Mutating a nanobody against a bacterial DUF480 domain-containing protein

The target was a bacterial DUF480 domain-containing protein, with this sequence: KFAHRFCNTEFGNLQLTEQQRAIICLMLLRGPQTPGELRTRSNRLAEFNNVTEVESALNALISAEHVIKHPREPGKRESRYSHLFADPQSAI

The binder, a nanobody, started from this sequence: QVQLVESGGGLVQAEGSLRLSCLVSGDTDLTLSMGWYRQAPGKQREFVARIMYDDSTDYADSVRGRFTISKDNSKKTLYLQMGSLQPEDTAVYYCRLRSYGTYWGQGTQVTVSS

Here is the predicted structure of the unmutated complex.
């Protein structure tokens, strides 16, 4: 699958940190996620000491325009974030 | 589906001012950022200014302090106020919108005479 291939190959042109790469890989595999979910699921991809480190990596990815933050849903405590990489069928 | 139309370009004397507008037509549920890029003859397109979904702004060093980006969500319009214009600001200015995809306008010419 495209997500599987992405997670197993290096991003030569993107200059991502290990934390940033882990976040993108998790979103490619599982879709939109909260910072808490990303931290919990990241254990073999990168180390995050706490959720604040996840949020810092997400903010960097947002500034690089690789991630978008969704509006927080009513009744939920955290917003979901998703990647902005194109449909596997699209040219980069 | 999303279209960007720039206006407000033209010829202006050095030290003058212009305000560029970019009208966004169509809708996206999420907009990450909007911004302005420019391309001078013989050069690559370069970043000028960006406003993020949280209203934070970024500027290229060459325009910081002279240009101001802003938006009016009710009018679906992005603005670039350009002050203290110099001949090196001469370029085609492009509006850019980033959401799930990237959208560009067709550009508006700004020419600054000495």
């Amino acid at each position: 699958k495209f997500a599987h291939r992405f997670c197993n190959t290096e991003f030569g042109n993107l200059q991502l940190t290990e934390q940033q790469r882990a976040i993108i890989c998790l979103m490619l595999l599982r879709g939109p996620q909260t910072p808490g979910e990303l931290r919990t699921r990241s254990n073999r991809l990168a180390e995050f000491n706490n959720v604040t480190e996840v949020e810092s990596a997400l903010n960097a990815l947002i500034s690089a325009e690789h991630v978008i933050k969704h509006p927080r849903e009513p009744g939920k405590r955290e917003s979901r974030y998703s990647h902005l990489f194109a449909d596997p069928q699209s040219a980069i | 589906q999303v279209q960007l139309v720039e206006s407000g370009g033209g010829l202006v004397q050095a030290e003058g001012s212009l305000r560029l507008s970019c009208l966004v037509s169509g809708d996206t549920d999420l907009t990450l950022s909007m911004g302005w890029y420019r391309q001078a003859p013989g050069k690559q397109r370069e970043f000028v200014a960006r406003i993020m979904y949280d209203d934070s702004t970024d500027y290229a060093d060459s325009v910081r302090g002279r240009f101001t980006i802003s938006k009016d969500n009710s009018k679906k319009t992005l603005y670039l106020q350009m002050g203290s214009l110099q001949p090196e600001d001469t370029a085609v200015y492009y509006c850019r919108l980033r959401s799930y995809g990237t959208y560009w306008g067709q550009g508006t010419q700004v020419t600054v005479s000495s």

Every structure, and every verdict on whether binding rose, fell or held, was computed rather than measured.

The first variant carried Y100->F in the binder's CDR3, and the prediction for binding was unfavorable. The tyrosine had rested against target L84. Phenylalanine kept the ring and lost only the hydroxyl, yet the binder could no longer be placed reliably, which that contact alone did not explain. The starting design remained the parent sequence, the one on which further mutations were made.

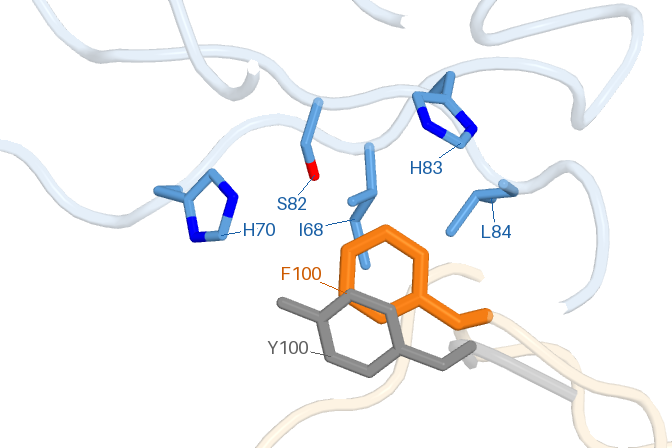
Y100->F is overlaid on the parent's pose near target I68, H70 and L84, with the old side chain gray, the new one orange and target residues blue. The close-ups each come from a single predicted structure, whose polar contacts are dashed; a bond that most other predictions lack is treated as absent in the text.

Next, the binder was altered by R98->K and Y100->F, and its predicted grip loosened greatly. Binder R98, also in CDR3, had lain against target E65 and L84 and hydrogen-bonded to their backbones. No convincing complex emerged. Lysine kept the charge but perhaps could not replace arginine's broad hydrogen-bonding group in these surroundings.

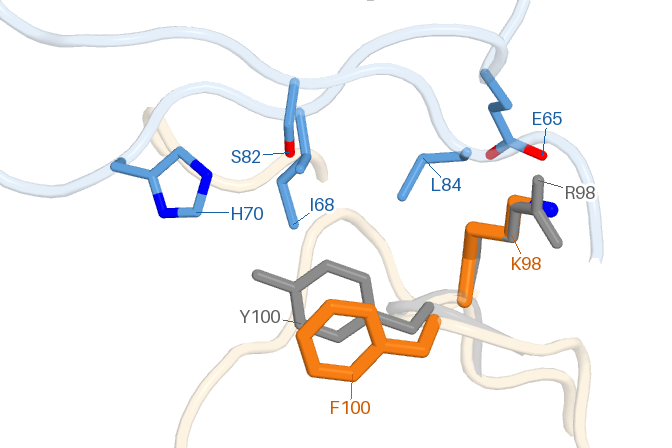
R98->K and Y100->F are overlaid on the parent's pose beside target E65 and L84.

The modelled grip of the variant with R50->V and S99->V was also far weaker. In the binder's CDR2, R50 had formed a salt bridge with target E65 and a hydrogen bond to the backbone of target S63, while binder S99 only grazed target L84. The variant found no dependable position. Valine could supply neither polar interaction, a likely cause, though the mutations were not tested apart.

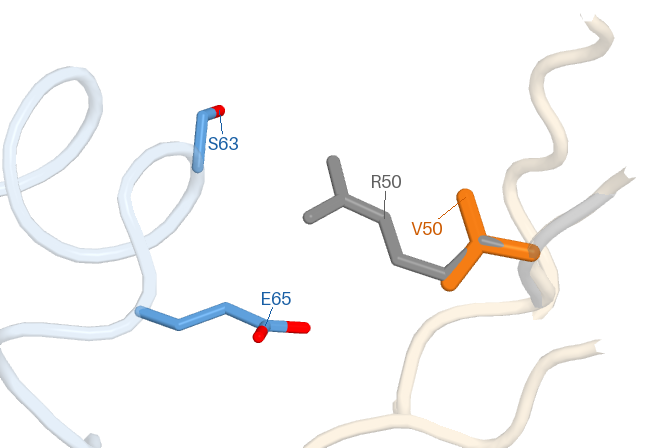
R50->V is shown in the parent's pose with target S63 and E65.

With R96->Y and S99->D, both in CDR3, the binder was expected to bind far worse. Its R96 had also been salt-bridged to target E65, and now its placement was uncertain. Removing a positive charge while adding a negative one plausibly made the loop a poor partner for that glutamate.

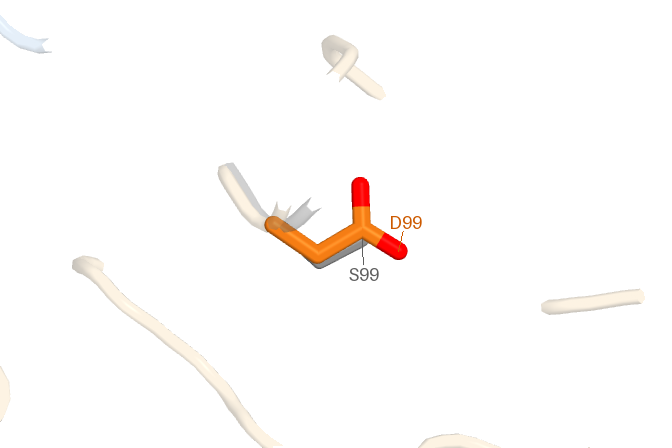
S99->D is shown in the parent's pose, with no target residue near enough to draw.

For R50->N together with R96->Y, the prediction was strongly unfavorable. Both binder arginines had paired with target E65, and without them no clear binding arrangement appeared. Asparagine and tyrosine can donate hydrogen bonds, but neutral donors were apparently no substitute for charged ones.

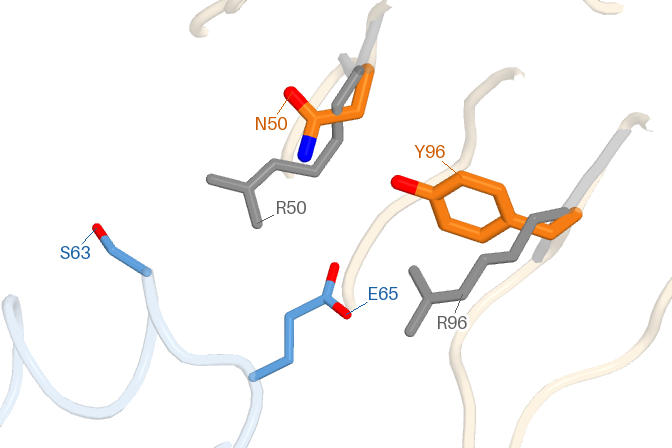
R50->N and R96->Y are superimposed on the parent's pose near target S63 and E65.

The binder was then changed by R98->T and Y100->A, and its computed hold slackened sharply. Both original side chains had covered target L84, with the arginine also reaching target E65. The much shorter replacements probably could not span the gap, and the complex was left poorly defined.

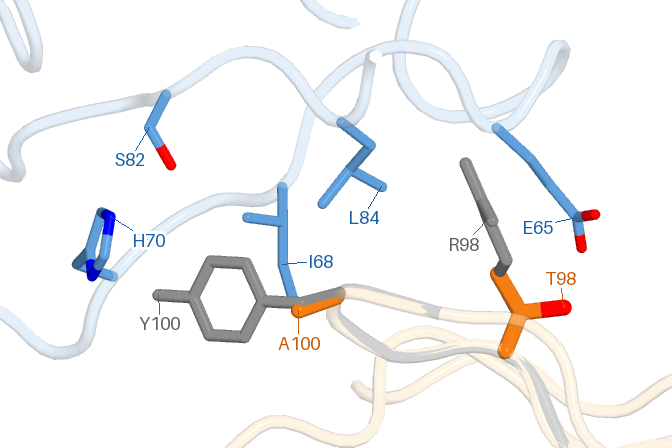
R98->T and Y100->A appear in the parent's pose with target E65, I68 and L84.

In the variant with L32->R and Y53->R, the predicted grip loosened greatly. Binder L32, in CDR1, had nestled against target E65 and I68, and binder Y53, in CDR2, against target K69. No trustworthy fit remained. Positive charge was evidently not welcome everywhere: here it would have faced a greasy isoleucine and a like-charged lysine.

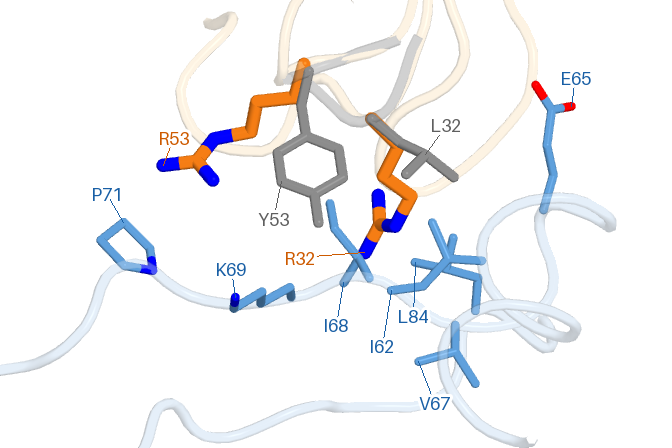
L32->R and Y53->R appear in the parent's pose with target E65, I68 and K69.

Given Y53->L alone, the binder was predicted to bind far worse. The ring that had leaned on target K69 was gone, and so was any reliable docking. A flat aromatic face can support a lysine's long carbon chain, and branched leucine, although hydrophobic, may have been the wrong shape.

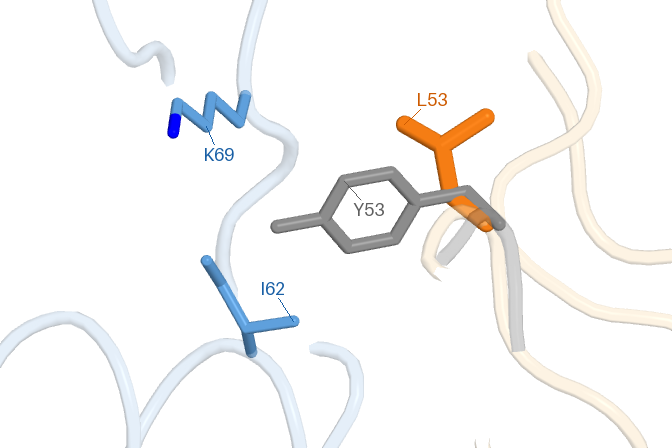
Y53->L is overlaid on the parent's pose beside target I62 and K69.

The mutation L32->V was computed to be unfavorable. It shortened the binder side chain that had met target E65 and I68, and left the bound position in doubt. With its neighbors unchanged, valine may have filled that space less well than leucine.

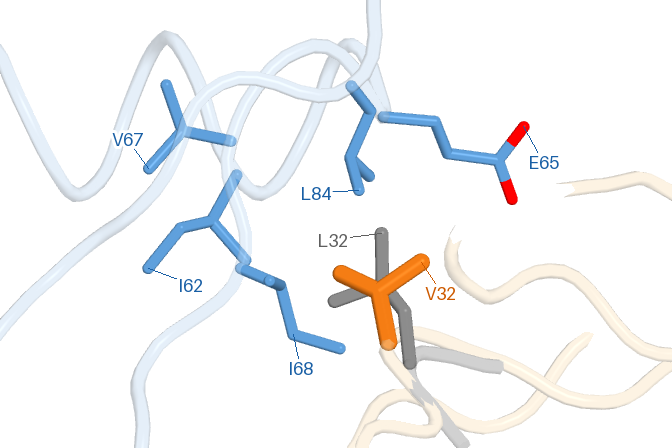
L32->V is shown with target E65, I68 and L84.

The binder next received S33->R and S99->D, and its modelled grip weakened severely. Its small S33, in CDR1, had hydrogen-bonded to target E65, while its S99 lay at the fringe near target L84. No credible complex formed. Arginine might have crowded the glutamate's other partners, or aspartate might have repelled it.

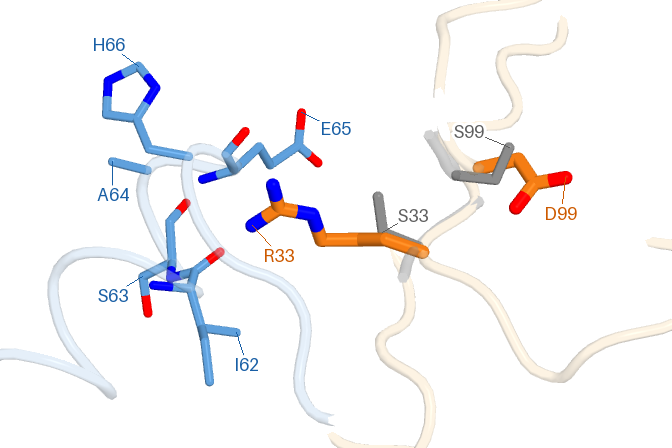
S33->R and S99->D are shown in the parent's pose with target S63, E65 and H66.

The hold of the L30->Y and R98->V variant was predicted to be far looser. Binder L30, in CDR1, had sat against target I68, and binder R98 had bonded to the target backbone at E65 and L84. The variant could not be positioned with confidence. Valine's lack of a polar tip was one possible reason, and tyrosine's bulk another.

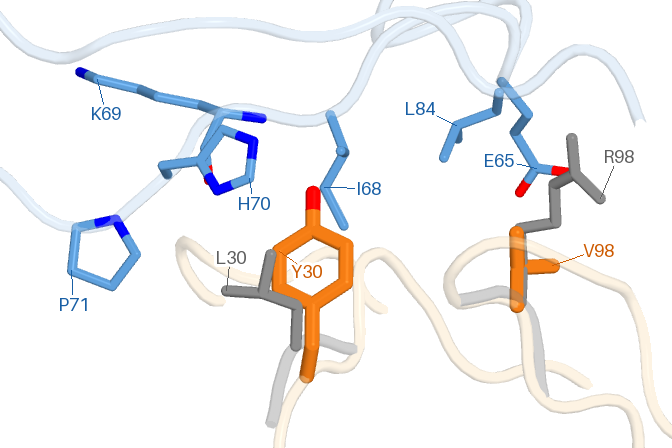
L30->Y and R98->V are overlaid on the parent's pose near target E65, I68 and L84.

When L32->V and R98->K were made together, the binder was expected to bind better. Its V32 kept the contacts with target E65 and I68 and added target L84. Its K98 still lay against target E65, but gave up L84 and the arginine's backbone hydrogen bonds.

Recall that L32->V had fared worse alone, and R98->K far worse alongside Y100->F. Perhaps the two smaller side chains let CDR1 and CDR3 settle together, with valine taking over at target L84. Whatever the mechanism, the worth of a mutation depended on its company. Both were carried into the new parent sequence.

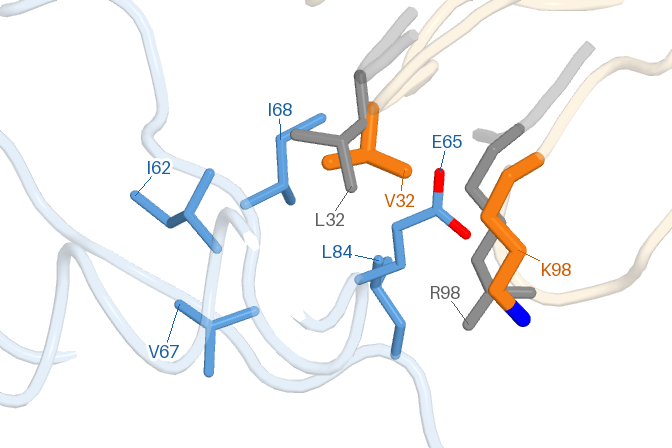
L32->V and R98->K are shown with target E65, I68 and L84.

On that background, R96->K with K98->I drew a strongly unfavorable prediction. Target E65 had been salt-bridged to binder R96 and flanked by binder K98, and the variant had no well-defined place on the target. Isoleucine removed a positive charge, and lysine at 96 may have lacked the reach or geometry of arginine.

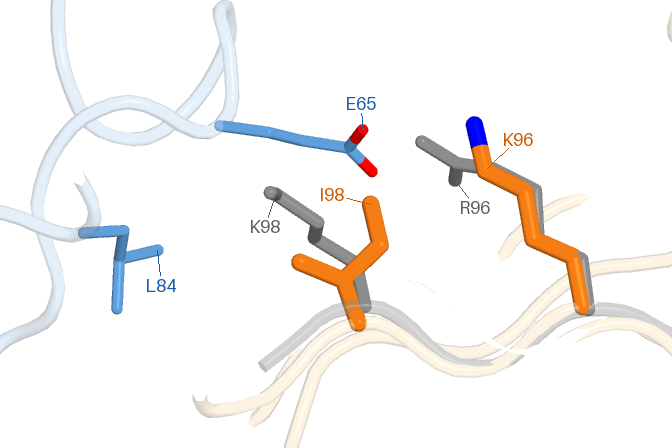
R96->K and K98->I appear in the parent's pose with target E65 and L84.

The binder was altered by S33->G and R96->Q, and its computed grip fell away steeply. Glycine removed the hydroxyl that had bonded to target E65, and glutamine removed the charge that had paired with it. No reliable complex was found, again suggesting that this glutamate needed its polar partners.

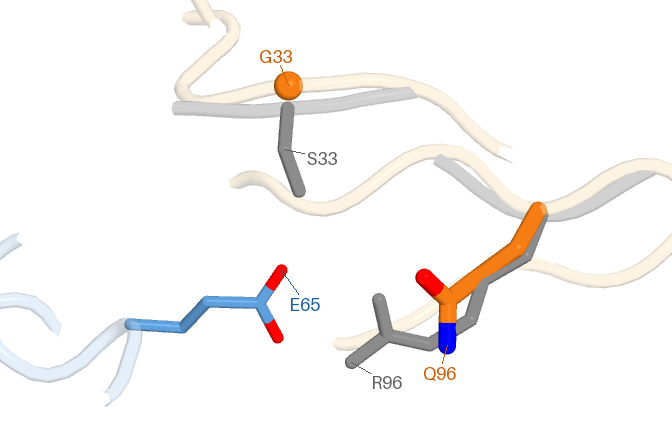
S33->G and R96->Q are superimposed on the parent's pose beside target E65.

The predicted grip of the L30->H variant tightened. In the parent sequence, binder L30 had pressed against target I68 and H70, whereas histidine only brushed those residues and target L84. Such light contacts did not explain the gain, though a more polar ring may have suited the edge of the interface. H30 joined V32 and K98 in the parent sequence.

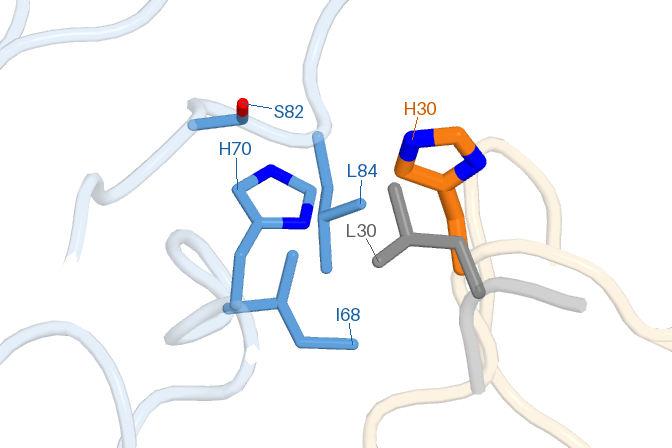
L30->H is shown with target I68, H70 and L84.

With Y53->F and Y100->L, the binder was predicted to bind far worse. By now its Y53 lay against target I68 and K69, and its Y100 spread across target loop residues L84, A86, D87 and P88. The variant's placement was unresolved. Leucine may have covered that loop less well than a ring, but the lost hydroxyl at binder position 53 could also have mattered.

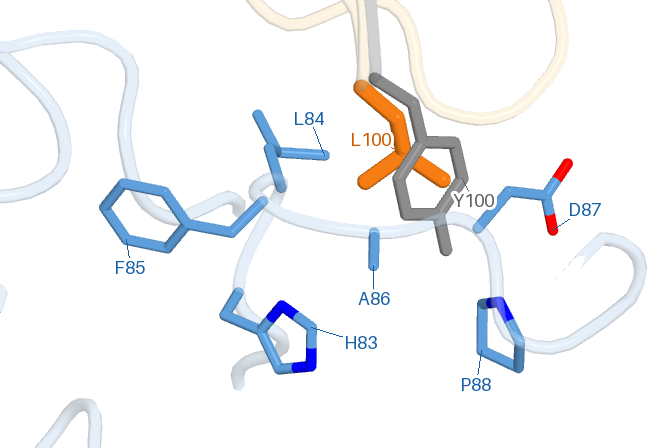
Y100->L is overlaid on the parent's pose near target L84, A86, D87 and P88.

For R96->Y by itself, the computed effect was strongly unfavorable. The salt bridge to target E65 was lost, and no convincing fit replaced it. This mutation had previously come only in pairs, and here it proved sufficient to do the damage, probably because a bulky neutral ring could not answer the glutamate's charge.

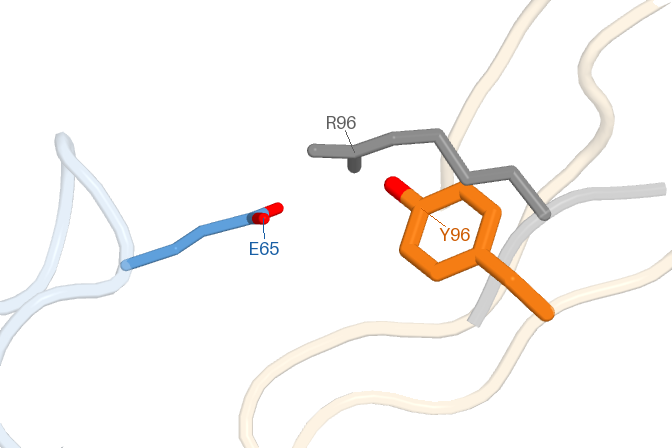
R96->Y is shown in the parent's pose beside target E65.

The binder was then changed by Y53->G, and its modelled grip loosened greatly. Where tyrosine had rested on target I68 and K69, glycine made no lasting contact. Together with the earlier leucine result, this suggested that the position needed a large, flat side chain.

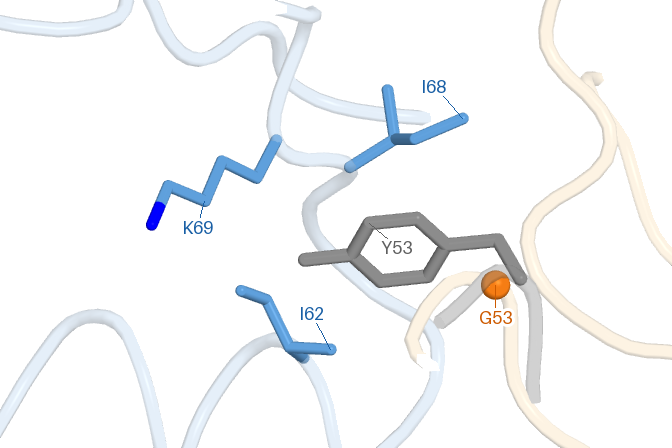
Y53->G is shown with target I62, I68 and K69.

In the variant with S99->R and Y100->F, the predicted grip tightened. Binder F100 kept the tyrosine's contacts with target L84, A86, D87 and P88, so the hydroxyl seemed dispensable here. Binder R99 skimmed target L84, as serine had, and also target D87, whose negative charge may have attracted it. Elsewhere, binder H30 settled against target H70 and L84, and binder Y53 gained a hydrogen bond to the backbone of target K69.

Since Y100->F had been unfavorable in the starting design, the gain could have come from the arginine, from the pairing, or from the new surroundings that earlier mutations provided. Both mutations were kept.

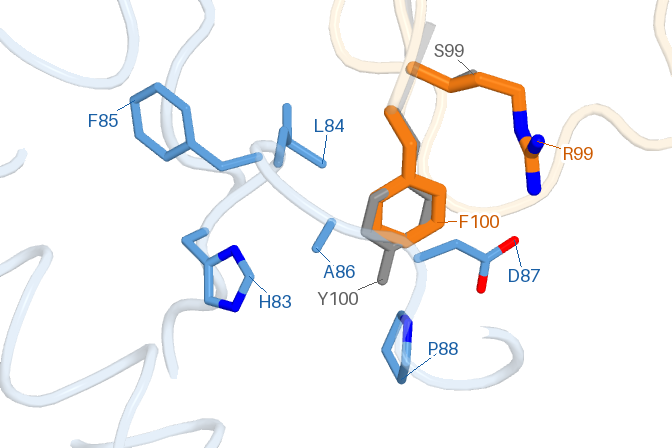
S99->R and Y100->F are shown with target L84, A86, D87 and P88.

That variant was the best overall, carrying L30->H, L32->V, R98->K, S99->R and Y100->F. It was predicted to bind far better than the starting design, although confidence in its modelled interface was only moderate.

Its sequence was: QVQLVESGGGLVQAEGSLRLSCLVSGDTDHTVSMGWYRQAPGKQREFVARIMYDDSTDYADSVRGRFTISKDNSKKTLYLQMGSLQPEDTAVYYCRLKRFGTYWGQGTQVTVSS

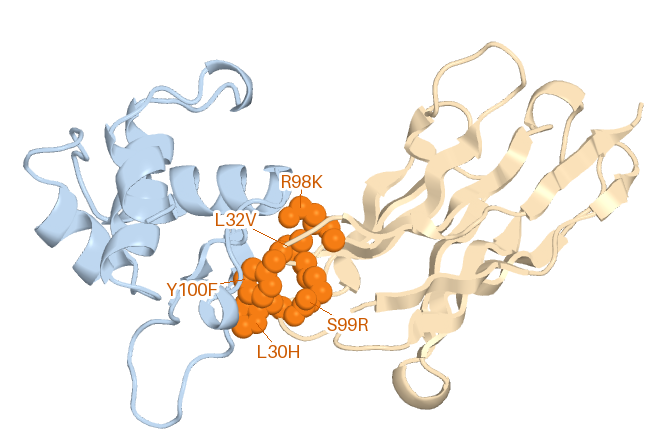
The whole final complex is shown with the target pale blue, the binder pale orange and the side chains that differ from the start as orange spheres.

So what did this target want from a binder? Above all, the predictions favored positive and polar partners around target E65. Binder R50 and R96 supplied salt bridges, the small S33 supplied a hydrogen bond, and K98 lay alongside, bonding to the glutamate's backbone in the final model. Binder R50 also held the backbone of target S63.

Around that center, they favored rings and nonpolar side chains. Tyrosine at binder position 53 lay against target I62, I68 and K69, and an aromatic ring at binder position 100 covered target L84, A86, D87 and P88. Compact valine at binder position 32 reached target I68 and L84, but was favored only together with lysine at 98. Binder H30 met target H70 and L84, and binder M52, which was never varied, rested on target I62. Arginine at binder position 99 was compatible with nearby target D87, though its own contribution was never isolated.

The predictions went against variants that stripped charged partners from target E65, replaced the binder's rings at 53 or 100 with small or aliphatic residues, or put arginine at binder positions 32, 33 or 53 or aspartate at 99. Many of those changes were seen only in pairs, and some conservative mutations that lost in one setting won in another, so the predictions favored judging neighboring positions together.